# Mutating a minibinder against a bacterial DUF3127 domain-containing protein

The surface this binder covers on its target, a bacterial DUF3127 domain-containing protein, consists mostly of loops and strands, with hydrophobic side chains lying among polar and charged ones.

Target sequence: MTDKTIKTPKVTVDFNAMIACNLVLLSKTDFKKDSNQNTIKLKEGMKICVCMEDEDEFGKPDNLIAYGTVERNNSGVFKTCKWNIRIDEKGIRHESELNND

Starting 67-residue minibinder: QSIPMYRIDKLIQELQKRGIKARQRKIGEDEEYIFYNFEIYDEKTGRWITIQPIKLSKEKLEKALNQ

Predicted complex (target, then binder):
């Protein structure tokens, strides 16, 4: 069952897999599942939200979130990865740092 | 234990907001690692100064993609 009221689908990444300034490894394949259980077909220029589980200083969950643009991995680094995400100028932030609507 | 690259990237962004030129520059790689330098530009000398070397494990990168 798909819940279409979830506002922002998120794709899980590992921000530790940053291979250049603002550039994070995204996927070996054209397909990723988002937080709504939908399969996304990655395309050059596609704008997505990505996330990674994290915790605050008290050990409570507080995920890292970023917005970015999908790019083919033409960096020459880690060639088994087909797609990267280029993080926008707002950078990587904890969810608690965002002004939720 | 190395500092995560994304934390260095956040620091670079903060430095750039203050008008300080900063970068991550790939300097090489071998079978196990990809090597970078975190560098800041010294306007007085006209040279990039290495603040911290960075080492990315290819094994950890592979695990991150296979999650």
């Amino acid at each position: 069952m798909t819940d279409k009221t979830i506002k922002t689908p998120k794709v899980t990444v590992d921000f530790n897999a940053m291979i250049a300034c603002n550039l994070v490894l995204l996927s070996k394949t054209d397909f990723k599942k988002d937080s709504n259980q939908n399969t996304i077909k990655l395309k050059e220029g596609m704008k997505i939200c990505v996330c990674m589980e994290d915790e605050d200083e008290f050990g409570k969950p507080d995920n890292l979130i970023a917005y970015g643009t999908v790019e083919r991995n033409n960096s020459g680094v880690f060639k088994t990865c087909k797609w990267n995400i280029r993080i926008d100028e707002k950078g990587i932030r904890h969810e608690s740092e965002l002004n939720n609507d | 234990q190395s500092i995560p690259m994304y934390r260095i990237d956040k620091l670079i962004q903060e430095l750039q907001k203050r008008g300080i030129k900063a970068r991550q520059r790939k300097i090489g790689e071998d079978e196990e690692y990809i090597f970078y330098n975190f560098e800041i530009y010294d306007e007085k000398t006209g040279r990039w100064i290495t603040i911290q070397p960075i080492k990315l494990s290819k094994e950890k990168l592979e695990k991150a993609l296979n999650q």

Every structure here is computed rather than measured, so read each effect on binding as a prediction. Each variant is built from and compared with the current lead, the best design so far. Residues belong to the binder unless labeled as the target's.

## 1. D9N

What happens when D9N removes a charge from the first helix? The mutation is predicted to be strongly advantageous, and this variant becomes the current lead.

D9 rests against target M18, C21 and N22, hydrogen bonding to the last one's backbone. N9 still meets target M18 and bonds to target N22. Nearby, Y6 gains hydrogen bonds to target N16 and D54, and K10 a salt bridge to target E97. The neutral amide may let the whole helix settle better.

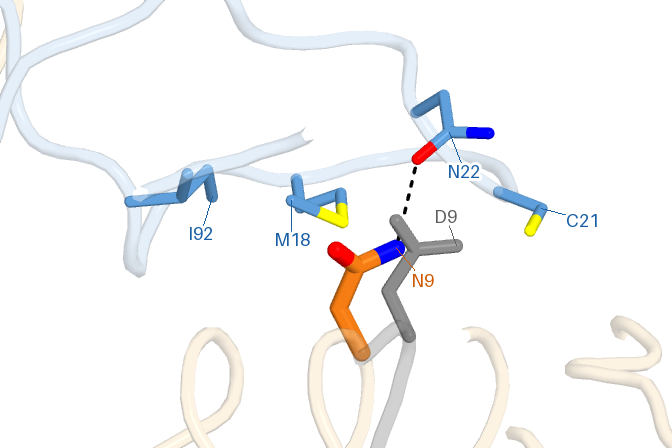
D9N beside target M18, C21 and N22, with the old side chain gray, the new one orange and target residues blue. In every panel, a dashed line is a polar contact in that particular model; only those that persist from model to model count as bonds in the text.

## 2. P4I+E62W

How does P4I+E62W fare? It is predicted to be damaging.

Loop position 4 only grazes target N16 either way. In the second helix, W62 lies against target K28 and F78 but cannot form E62's salt bridge to that lysine. This loss may contribute, though neither mutation is tested alone.

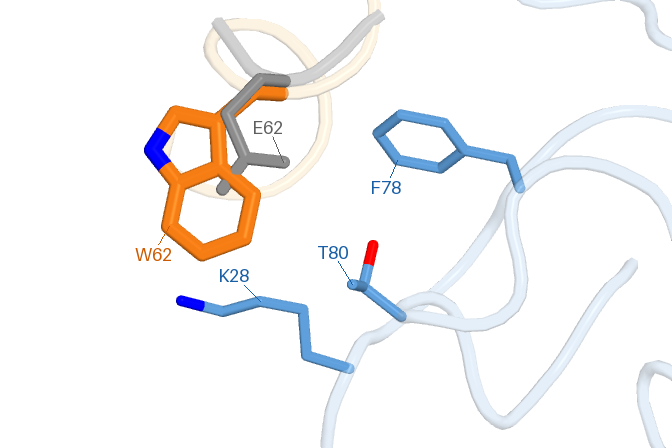
E62W with target K28, F78 and T80.

## 3. Y36V

What does Y36V do in the second strand? The prediction is that it is damaging.

Y36 covers target I19 and hydrogen bonds to its backbone, whereas valine makes no lasting contact, probably because it is too short. Q24 also loses its bond to the backbone of target M18.

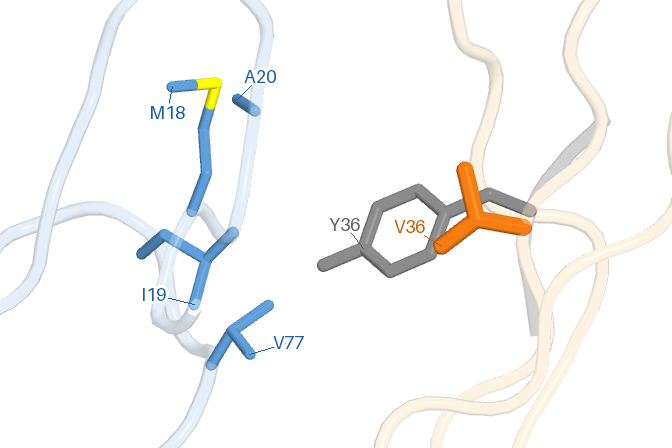
Y36V near target M18, I19 and A20.

## 4. Q13M+I34L

What follows from Q13M+I34L? The pair is predicted to be advantageous and joins D9N in the current lead.

In the first helix, position 13 trades a hydrogen bond to target N22 for packing against target E89. In the second strand, L34 sits against target V77, which I34 only brushes. Better nonpolar contact at either site could explain the gain.

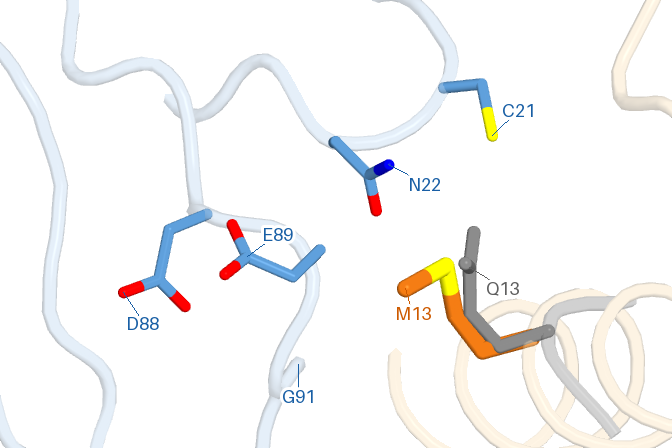
Q13M with target N22, E89 and G91.

## 5. Y6W

How does a larger ring in the first helix, Y6W, affect the design? On its own, it is predicted to be damaging.

Both rings touch target F15 and L64. Tryptophan reaches target I92 and H94 but gives up target M52 and the hydrogen bond to target D54, apparently a poor exchange in this setting.

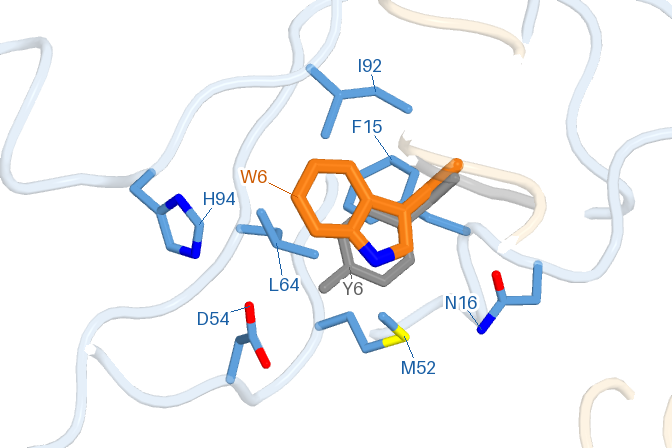
Y6W among target F15, M52, D54, I92 and H94.

## 6. K10L+L65W

What about K10L+L65W, with a mutation in each helix? This variant is predicted to be strongly damaging.

L10 gains hydrophobic contacts but forfeits K10's salt bridge to target E97 and bond to the backbone of target I92. L65 nestles among target L25, L26, S27, K28, F78 and C81; tryptophan loses target L26 and F78, suggesting a poorer fit.

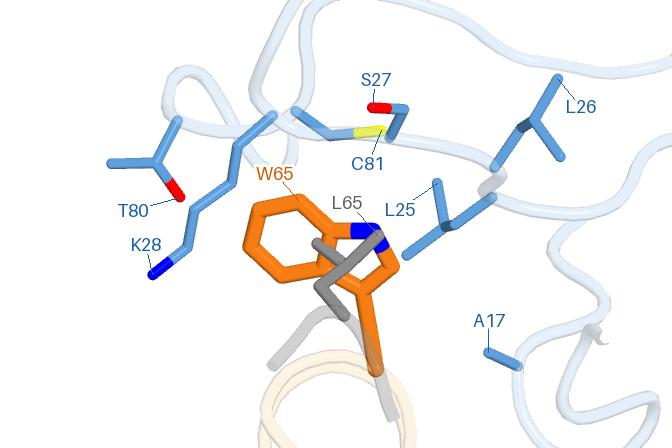
L65W with target L25, L26, K28 and T80.

## 7. K26Y+Y36F

What comes of the strand mutations K26Y+Y36F? They are predicted to be tolerated, with little change, and are not carried forward.

Position 26 touches target V77 as either residue. F36 still covers target I19 without the hydrogen bond. Taken with Y36V, this suggests the ring matters more than its hydroxyl, although K26Y could be compensating.

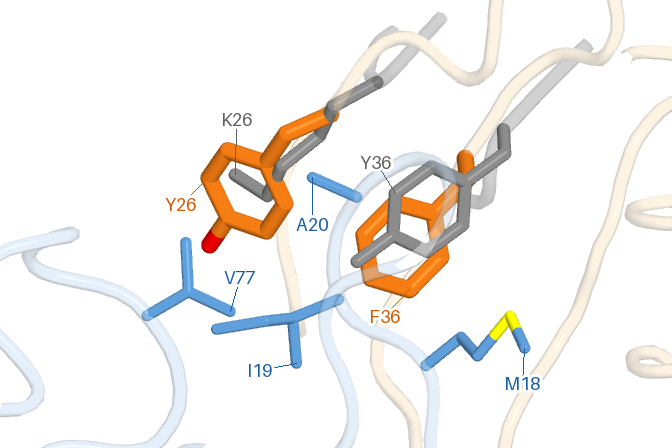
Y36F and K26Y beside target I19 and V77.

## 8. L65F+N66M

How does the second helix take L65F+N66M? The predicted effect is severely damaging.

F65 gains a backbone hydrogen bond with target K28 but loses target L26. M66 drops N66's faint contact with target K28, and E62's salt bridge disappears. The ring may shift this end of the helix unfavorably.

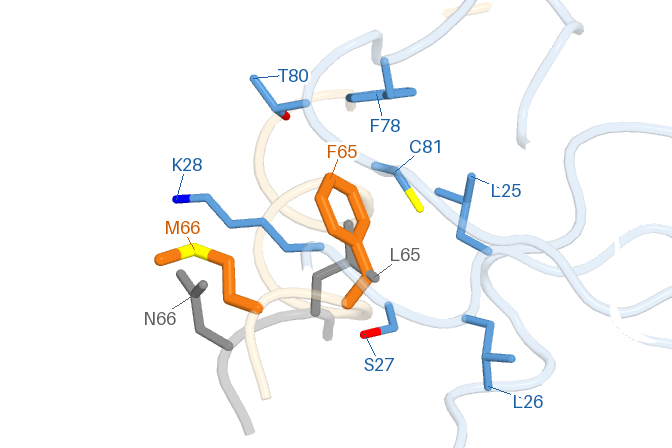
L65F+N66M near target L26, K28 and F78.

## 9. Y6R+K17R

What do the arginines of Y6R+K17R bring to the first helix? Together they are predicted to be damaging.

R6 turns the hydrogen bond with target D54 into a salt bridge, and R17 meets target K90. However, N9 and K10 lose their hydrogen bonds to target N22 and I92, which may outweigh the new charge pairing.

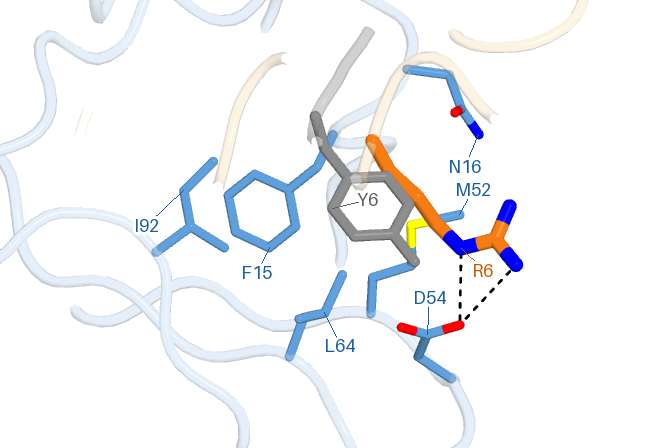
Y6R with target F15, M52 and D54.

## 10. N9D+Q24V+L34W

Where does N9D+Q24V+L34W leave the design? The combination is predicted to be damaging.

W34 adds contact with target F78, but V24, in the first strand, cannot make Q24's hydrogen bond to the backbone of target M18. M5 and Y6 lose their backbone bonds to target N16. Undoing D9N plausibly contributes.

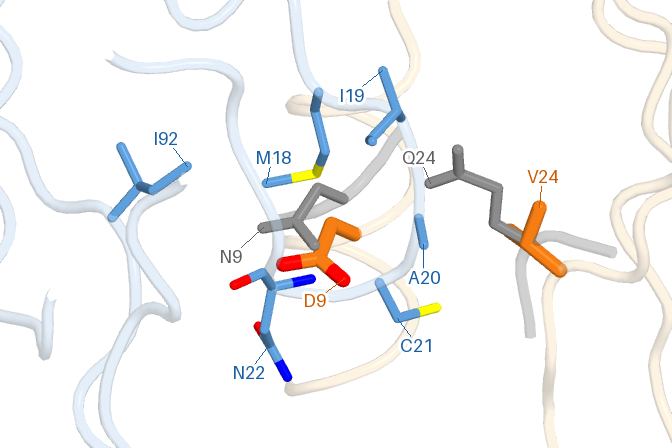
N9D and Q24V beside target M18, A20, C21 and N22.

## 11. A64L+L65Y

What results from enlarging neighbors in the second helix with A64L+L65Y? Doing so is predicted to be highly damaging.

Position 64 extends from target D14 to target N16 and A17, while M5 and Y6 lose their backbone bonds to that asparagine. Y65 hydrogen bonds to target T80 and C81 but leaves target L26 and F78. Crowding at either position is possible.

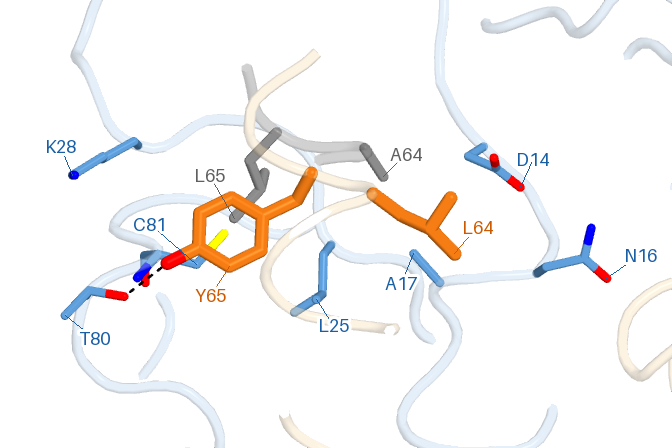
A64L+L65Y with target D14, N16, T80 and C81.

## 12. L61Y

What is the effect of L61Y in the second helix? This single mutation is predicted to be strongly damaging.

Tyrosine touches target A17, L25 and F78 just as leucine does, so its own contacts do not explain the result. Its bulk may displace the binder, since N9 loses its bond to target N22 and L34 leaves target V77.

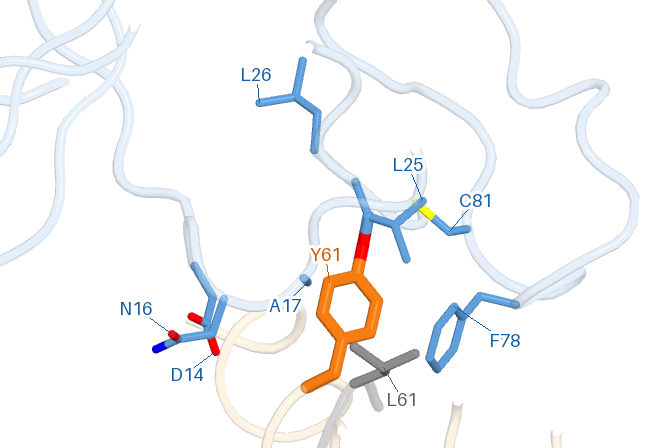
L61Y among target A17, L25 and F78.

## 13. L56V+L61D+E62R

How does L56V+L61D+E62R compare? It is predicted to be severely damaging.

V56, in the third strand, picks up target F78, but neither D61 nor R62 holds a stable contact, so L61's packing and E62's salt bridge both vanish. Aspartate probably suits the hydrophobic patch poorly, though its effect is not isolated.

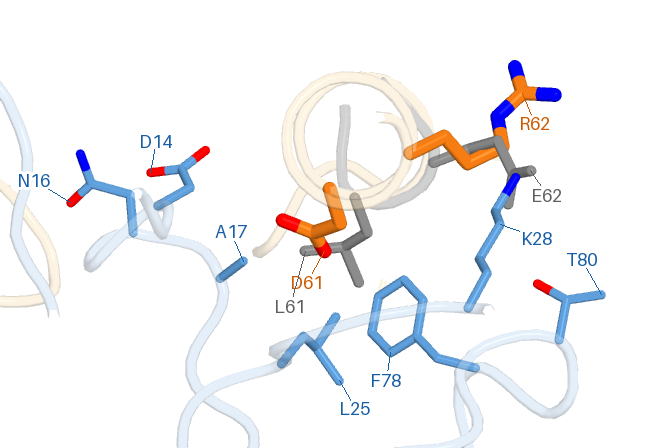
L61D and E62R near target A17, L25, K28 and F78.

## 14. E62T

What happens with E62T alone? It is predicted to be tolerated, and the current lead stays unchanged.

Threonine skims target F78 and gives up the salt bridge to target K28, which now hydrogen bonds to N66. The bridge thus seems dispensable, and its loss alone is unlikely to explain variants 2, 8 and 13.

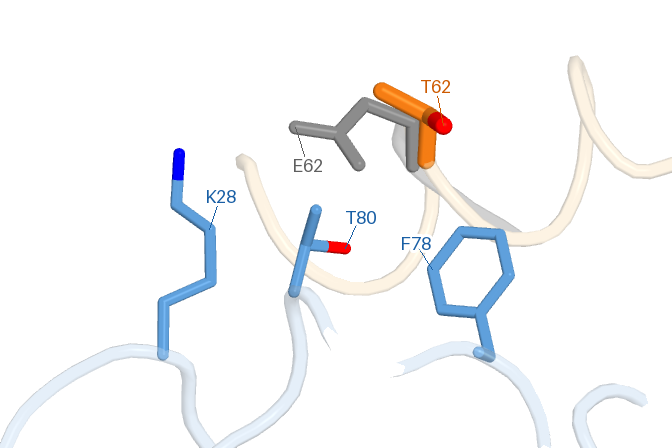
E62T with target K28, F78 and T80.

## 15. L61K

How does the positive charge of L61K fare? The mutation is predicted to be highly damaging.

Lysine forms a salt bridge with target D14 but abandons target L25. N9 and Y36 lose hydrogen bonds, and L65 loses target F78. An ion pair apparently cannot replace leucine's hydrophobic fit.

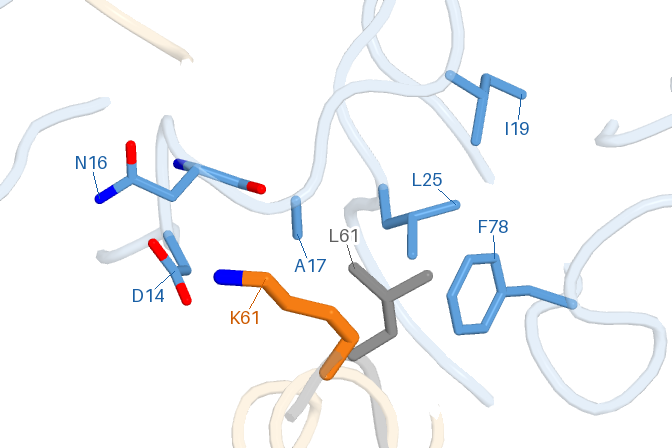
L61K beside target D14, A17, L25 and F78.

## 16. Y6I+Q24W+L61W

What does Y6I+Q24W+L61W produce? A strongly damaging effect is predicted.

I6 retains only target F15, and W24 exchanges a hydrogen bond for packing. W61 keeps leucine's partners and adds others, including target M18 and I19, while K10 loses its polar links. Wider contact need not mean better fit, but no single mutation can be blamed.

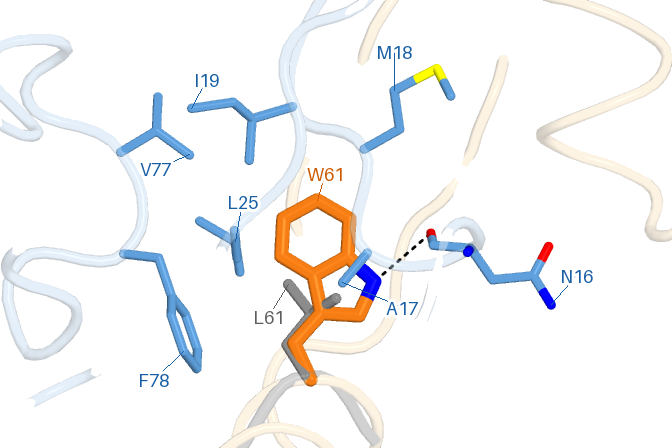
L61W among target A17, M18, I19, L25 and F78.

## 17. M13W+Q24S

What follows from M13W+Q24S? This pair is predicted to be severely damaging.

W13 leaves target E89 and spreads over a patch including target C21, N22 and I92, while S24 loses Q24's hold on target M18 and A20. Y6 and N9 also lose hydrogen bonds. Tryptophan may intrude, serine may be too short, or both.

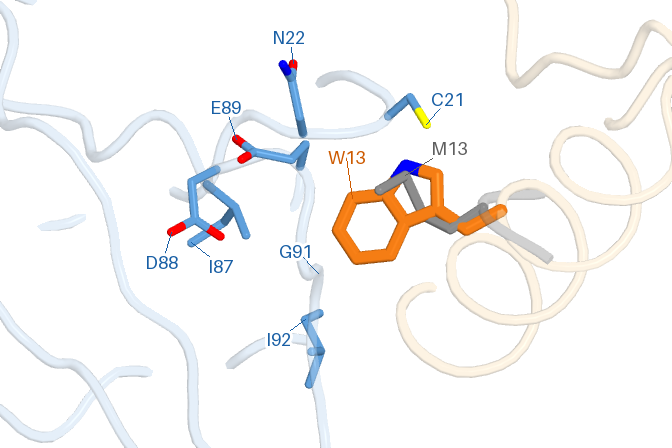
M13W with target C21, N22, I87, G91 and I92.

## 18. Y6W+Q16R+K26Y

How does Y6W+Q16R+K26Y perform? It is predicted to be advantageous and becomes the current lead.

W6 trades target M52 and D54 for target I92. In the first helix, R16 lightly touches target C21 and N22, where Q16 has no stable contact. Y26 stays on target V77. Q24 gains a hydrogen bond to the backbone of target C21, and E62 one to target T80. Since Y6W alone is predicted to be damaging, its companions appear to offset or alter its effect, though the contacts do not settle how.

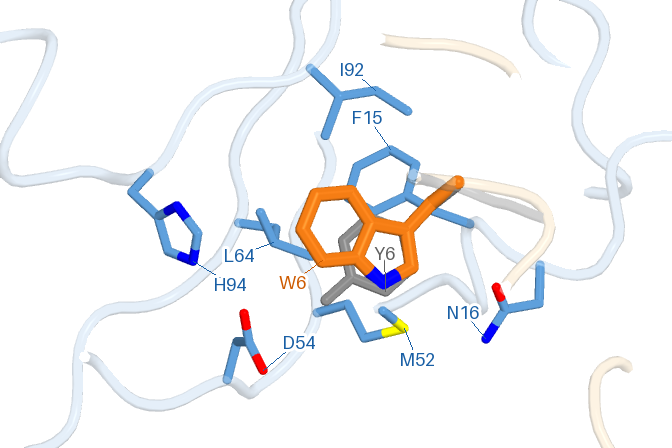
Y6W beside target F15, D54, L64 and I92.

## What this target wants from a binder

The best design carries Y6W+D9N+Q13M+Q16R+K26Y+I34L and is predicted to be far better than the start.

Final sequence: QSIPMWRINKLIMELRKRGIKARQRYIGEDEEYLFYNFEIYDEKTGRWITIQPIKLSKEKLEKALNQ

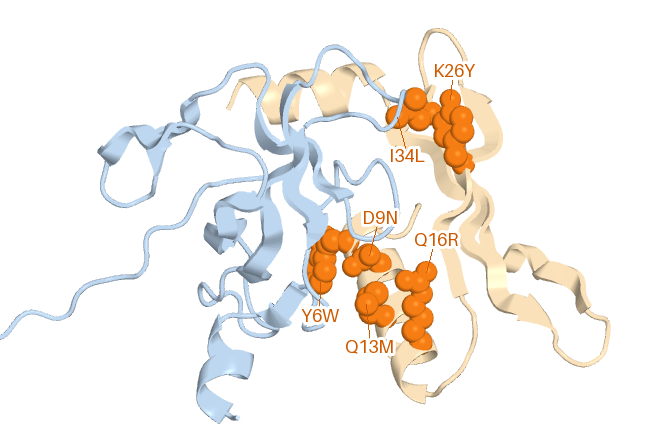
The final complex, with the target pale blue, the binder pale orange and side chains that differ from the start as orange spheres.

The predictions favor leucines at binder positions 61 and 65, against the hydrophobic patch around target L25 and F78. In the first helix, they favor neutral N9 beside target N22, with K10 kept against the backbone of target I92. Position 6 suits an aromatic ring on target F15 and L64: tyrosine, or tryptophan when accompanied by Q16R+K26Y. M13 and L34 are favored as a pair. On the strands, the preferred designs keep a ring at 36 over target I19 and a hydrogen-bonding glutamine at 24, while position 62 in the second helix accepts glutamate or threonine.

The predictions argue against aromatic or charged residues at 61, valine at 36 and aspartate at 9. Aromatics at 65 also look unfavorable, although each comes with another mutation. Extra contacts tend not to help when the existing hydrogen bonds to the target loop from N16 to N22 are lost along the way.